Researcher: The target is a YhcH/YjgK/YiaL family protein from Odoribacter: MIIGSLTQTKRFEILHPDFKKVFEYVRSGNWQQVTAGKIILEEDKIWVNVDEVTGKSREAAKLEAHNRFIDIQIPLLQEETFGWEERGRLAMEEEEGYQVQNDILFYQERPALYFTLPVGDFVIFFPEDAHAPCIGNGKMKKMVVKVKL

The starting design is a 94-residue minibinder: QKKKSKFSKAELQELADLLENEAQYYADNGDPTNSEDREEGKETFQKALELMEKAGMSSEDVEDVKDYGYDENTSFASAFAYALQMIRQFIKRQ

In silico complex, binder last:
Amino acid sequence: MIIGSLTQTKRFEILHPDFKKVFEYVRSGNWQQVTAGKIILEEDKIWVNVDEVTGKSREAAKLEAHNRFIDIQIPLLQEETFGWEERGRLAMEEEEGYQVQNDILFYQERPALYFTLPVGDFVIFFPEDAHAPCIGNGKMKKMVVKVKL
Amino acid sequence: QKKKSKFSKAELQELADLLENEAQYYADNGDPTNSEDREEGKETFQKALELMEKAGMSSEDVEDVKDYGYDENTSFASAFAYALQMIRQFIKRQ
């Protein structure tokens, strides 16, 4: 898991061939004004979801993880709290629950860590990072960037 | 505790296929922005919950799926994806 500011991304851009392009794209838009929806940057490889949701309680948020895509999650209008857990500590077996088409597996355990990300910051979740997103109070707008491994 | 389904394996797979198609649809298109399409999605989810119960899933598991999916803070894609995971676990235990 990597937490950073959108103003300081160069150290993280070497971690994946497409990260420089993704961070440049994210900085170039006026995303607070963009209608919720999906924007494809590169078919089957890179897309952006702009989500409008109401924040969950910590109790209601479930840990999830992905096998094929990296998440870059970016709060747009209001801070967002995330739960995190090291995936290797979680009990659900991939054979029992992983959905290939949706690239997702859910877990019943509670997060080991909660952190709050302000507007202008990002978090990168790799496949080993189980995360419980969308924790907060009231209306939230956020980006979720998916980048194929 | 294992629970035996009142549905055939083919019927259980049809329910899983429905949930997979709904999860994929909302993952591709995002949540509905108008009230009519949102209500249609909620009705589909409610029908899926009723089928899970009729199939013999425990009331605890059906309520867990319902509580997660009817939380207005859960995206339709996530609601259907969680339901899909739960029905697949149920099928595997048969």

How does it sit?

Modeller: All structures and binding outcomes here are computed, not measured. Helix 4 supplies many of the contacts, with Ala81, Tyr82 and Gln85 gathered around the target's Phe106. Asp64 in helix 3 forms a salt bridge with target Lys62, the following loop meets target residues 54 to 56, and helix 1 reaches target Gln101.

Researcher: What does Gln85Lys, in helix 4, do?

Modeller: It is expected to reduce affinity. Gln85 rests against target Gly97 and Phe106 and hydrogen-bonds to the Phe106 backbone. With lysine no reliable pose emerges, perhaps because a long, charged side chain fits poorly there.

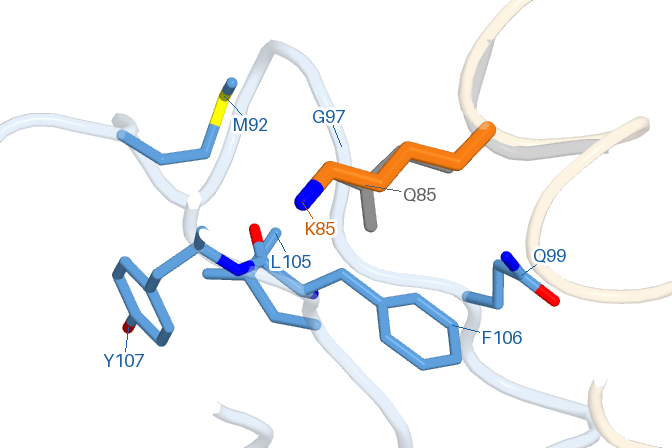
Gln85Lys overlaid on the parent pose near target Gly97 and Phe106, with the old side chain gray, the new one orange and target residues blue. The close-ups each come from a single predicted structure, whose polar contacts are dashed; the text goes by what most predictions agree on, which may be fewer bonds.

Researcher: What about Asp64Glu with Tyr82Asp?

Modeller: The predicted effect is negative, and the binder's placement becomes uncertain. Glutamate keeps the charge that pairs with target Lys62, but aspartate removes a ring that lies against target Lys62 and Phe106 and hydrogen-bonds to Gln108. Either substitution could be responsible.

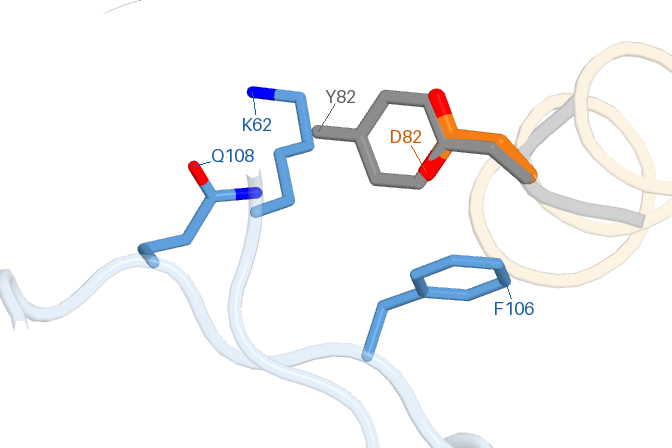
Tyr82Asp overlaid on the parent pose beside target Lys62, Phe106 and Gln108.

Researcher: And Ala81Tyr with Gln85Val?

Modeller: This variant is inferior by the score, with no dependable pose. Both positions face target Phe106. Tyrosine may crowd alanine's space, while valine cannot make glutamine's side-chain hydrogen bond.

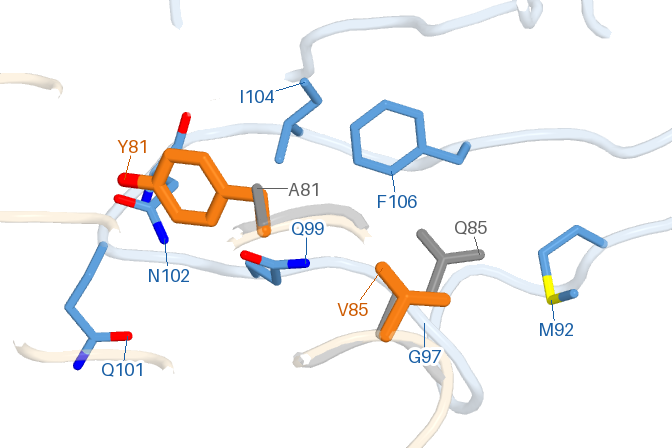
Ala81Tyr and Gln85Val overlaid on the parent pose near target Gly97, Gln99 and Phe106.

Researcher: How does Gln85Ser fare?

Modeller: It is expected to enhance affinity greatly and becomes the parent sequence. Serine gives up the hydrogen bond and only grazes target Gln99 and Phe106. Elsewhere, binder Arg38 gains a hydrogen bond to the target's Glu52 backbone, although Thr74 loses its bond to target Lys56 and Asp31 approaches the like-charged target Asp51. A smaller side chain may let the whole binder settle better.

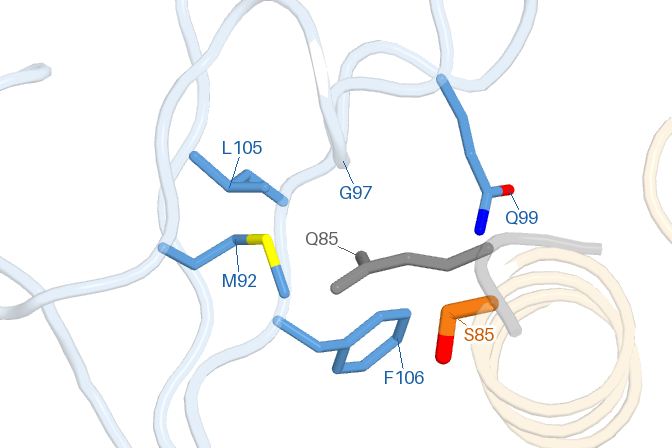
Gln85Ser with target Gly97, Gln99 and Phe106.

Researcher: What follows from Leu84Ile and Met86Gln, also in helix 4?

Modeller: They are strongly disfavored by the calculation. Position 84 still lies against target Gln99, position 86 still skims target Gln108, and binder Lys92 gains a salt bridge to target Glu96. These contacts do not explain the drop.

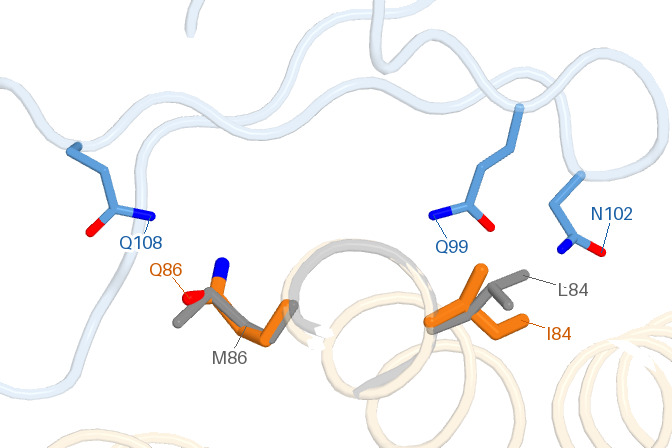
Leu84Ile and Met86Gln with target Gln99, Asn102 and Gln108.

Researcher: And Glu72Asp in the loop, with Gln89Lys in helix 4?

Modeller: The predicted effect is neutral, so the parent sequence stays. Position 72 bonds to target Thr54 backbone to backbone, which either side chain allows. Binder Lys89 and Lys92 gain salt bridges to target Glu94 and Glu96 without net benefit, possibly because water competes for such pairs.

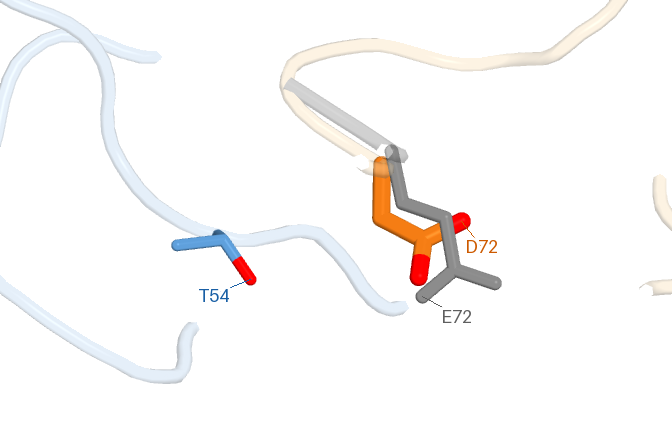
Glu72Asp beside target Thr54.

Researcher: What about the neighboring Asn73Glu?

Modeller: It is expected to reduce affinity. Asn73 hydrogen-bonds to the target's Thr54 backbone and leans on Lys56, whereas glutamate merely brushes target Val53. Binder Arg38 also loses its backbone partner. A short amide seems better suited here.

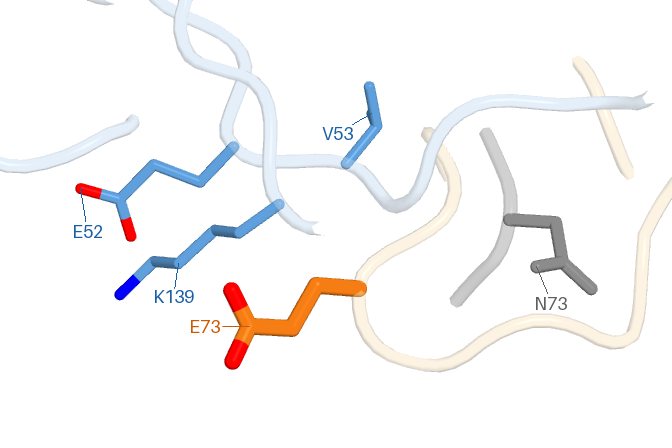
Asn73Glu near target Glu52, Val53 and Lys139, with the old binder overlaid on the new pose.

Researcher: What happens with Asp67Gly in helix 3 and Tyr82Arg?

Modeller: The predicted effect is strongly negative, leaving no trustworthy pose. Asp67 has little contact with the target, but glycine can destabilize a helix. Arginine would replace the aromatic ring with a positive charge near target Lys62. Their effects cannot be separated.

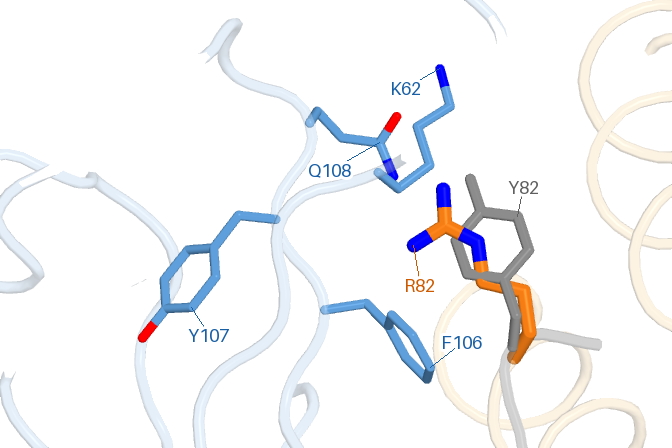
Tyr82Arg with target Lys62, Phe106 and Gln108.

Researcher: And Ser75Gln in the loop with Ala81Leu?

Modeller: The pair is inferior by the score. Gln75 adds a hydrogen bond to target Asp51, and Leu81 extends alanine's contacts to target Asn102 and Ile104. However, binder Arg38 and Glu72 lose their bonds to the target's backbone, suggesting that the added bulk disturbs the fit elsewhere.

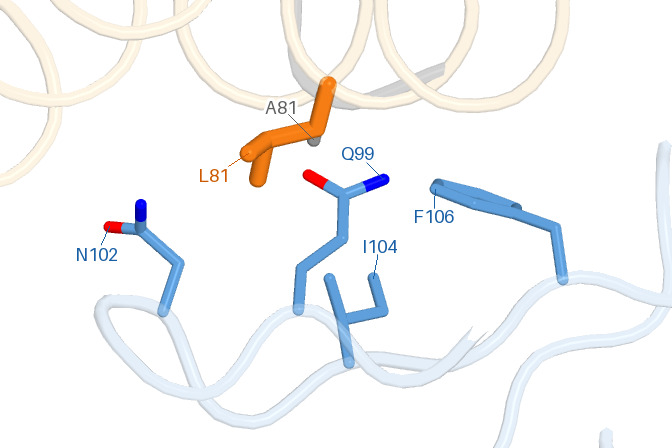
Ala81Leu with target Gln99, Asn102, Ile104 and Phe106.

Researcher: How about Ser85Leu with Arg88Asn, a helical turn apart?

Modeller: The calculation disfavors them heavily and cannot place the binder with confidence. Both original residues lightly touch target Gln99. Leucine may overfill serine's space, though the loss of arginine could also matter.

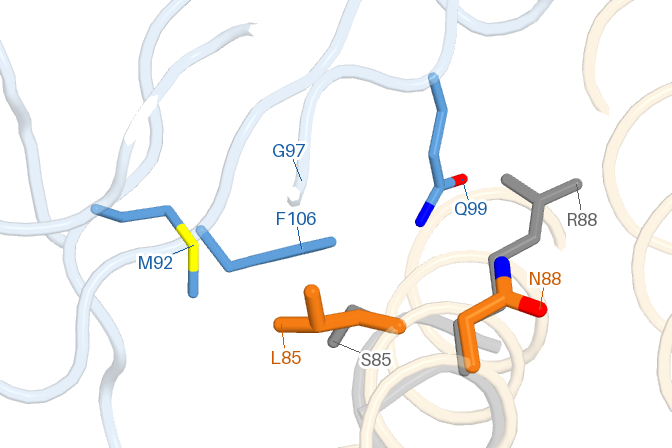
Ser85Leu and Arg88Asn with target Gly97, Gln99 and Phe106.

Researcher: What does Ala23Lys do in helix 1?

Modeller: It is expected to reduce affinity sharply, and the pose becomes unreliable. Alanine just reaches target Asn102, so there may be too little room for lysine.

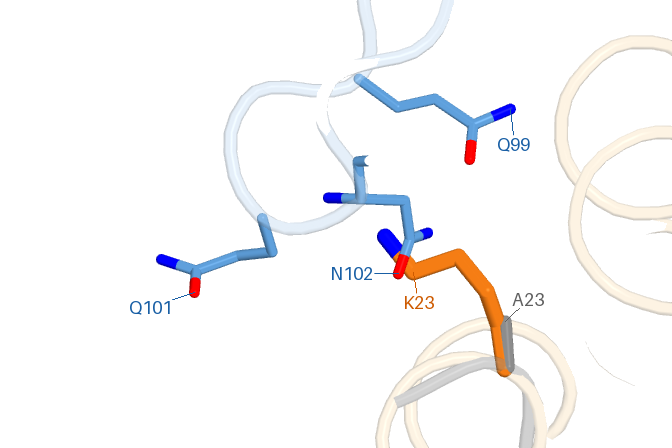
Ala23Lys overlaid on the parent pose near target Gln99, Gln101 and Asn102.

Researcher: And Tyr82Gln on its own?

Modeller: It is far inferior by the score, without a credible pose. This isolates the tyrosine's importance. Glutamine can hydrogen-bond, but presumably cannot replace the ring's broad surface against target Lys62 and Phe106.

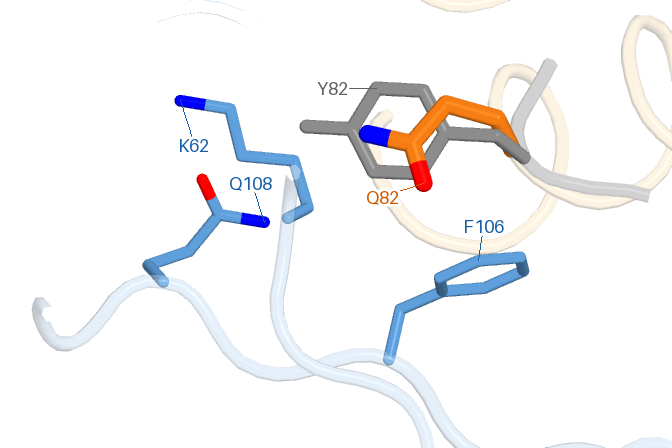
Tyr82Gln with target Lys62, Phe106 and Gln108.

Researcher: What about Asn73Met?

Modeller: The predicted effect is negative. Methionine only skims target Val53, Thr54 and Lys56. As with glutamate, the bond to the Thr54 backbone disappears along with binder Arg38's bond, supporting a specific role for asparagine.

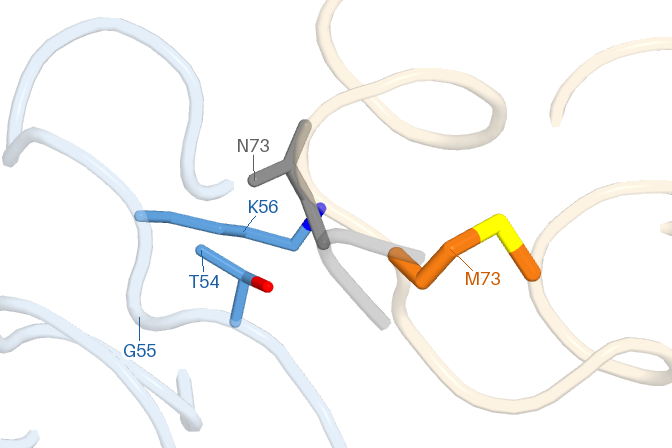
Asn73Met with target Thr54, Gly55 and Lys56.

Researcher: How does Arg88Tyr fare?

Modeller: It is strongly disfavored. Tyrosine presses against target Gly97 and Gln99, where arginine makes little contact, and the binder shifts. Binder Asn21 and Gln24 gain hydrogen bonds, but Ala27 loses its backbone bond to target Lys38. The ring may push the binder into a poorer position.

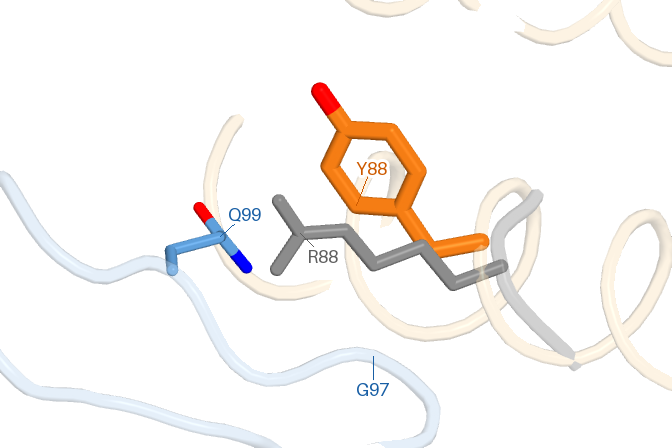
Arg88Tyr near target Gly97 and Gln99, with the old binder overlaid on the new pose.

Researcher: And Ser85Asn?

Modeller: Affinity is expected to fall steeply, and no convincing pose is found. Even this modest enlargement beside target Gln99 and Phe106 is poorly tolerated. Since the longer glutamine does give a pose, shape probably matters alongside size.

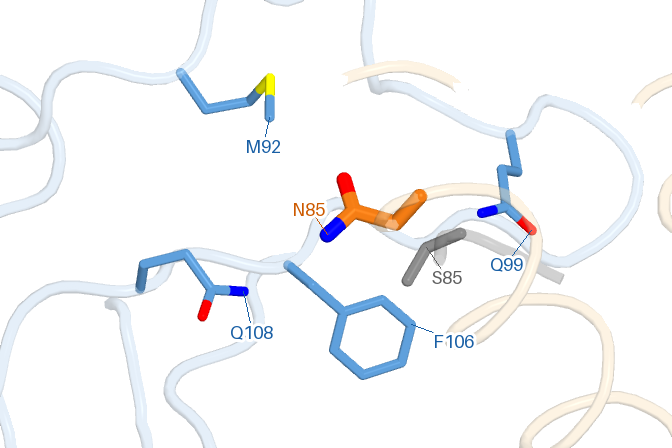
Ser85Asn with target Met92, Gln99, Phe106 and Gln108.

Researcher: What about Arg38Lys in helix 2?

Modeller: The predicted effect is strongly negative, with the pose left uncertain. Lysine keeps the charge, so arginine's reach and hydrogen-bonding geometry toward the target's Glu52 backbone are probably what count.

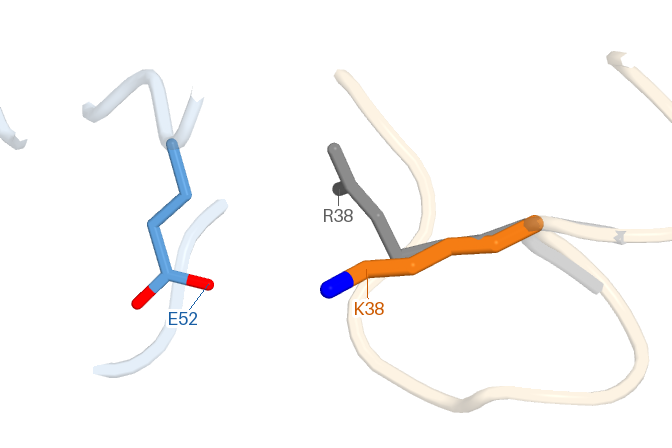
Arg38Lys overlaid on the parent pose beside target Glu52.

Researcher: And Ala27Tyr in helix 1 with Asp71Pro in the loop?

Modeller: This variant is superior by the score and becomes the parent sequence. Tyr27 retains the backbone bond to target Lys38 and adds packing against target Trp47 and Asn102. Proline, like aspartate, only grazes target Thr54, but may stiffen the loop. Neither substitution can be credited alone.

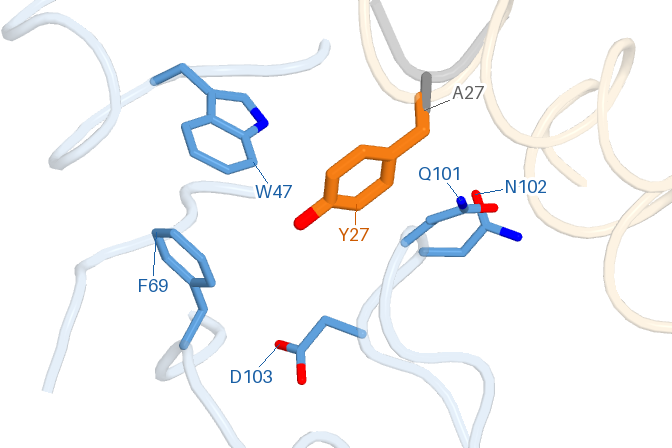
Ala27Tyr with target Trp47, Phe69 and Asn102.

Researcher: Which design is best overall?

Modeller: The one carrying Ala27Tyr, Asp71Pro and Gln85Ser. It is far superior to the start by the score and has a confidently predicted interface: QKKKSKFSKAELQELADLLENEAQYYYDNGDPTNSEDREEGKETFQKALELMEKAGMSSEDVEDVKDYGYPENTSFASAFAYALSMIRQFIKRQ

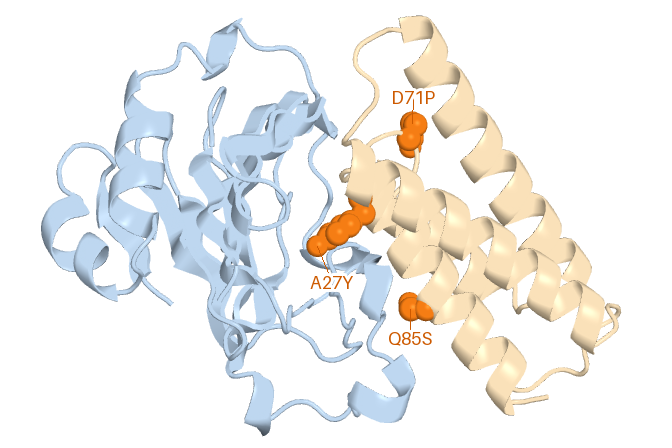
The final complex, with the target pale blue, the binder pale orange and side chains differing from the start as orange spheres.

Researcher: So what does this target want from a binder?

Modeller: The predictions favor tyrosine at binder position 82 against target Lys62 and Phe106, with serine at 85 and alanine at 23. They favor Asn73 and Arg38, whose side chains can hydrogen-bond to the target's backbone around residues 52 to 54. Asp64 and Lys92 supply salt bridges, while Ala81 and Leu84 meet target Gln99. Tyr27 beside target Trp47 is favored in combination with Pro71.

The predictions argue against removing the ring at 82, enlarging 23 or 85, placing tyrosine at 88, or treating lysine as equivalent to arginine at 38. Added contacts and salt bridges do not ensure a predicted gain, especially when existing bonds to the target's backbone are lost.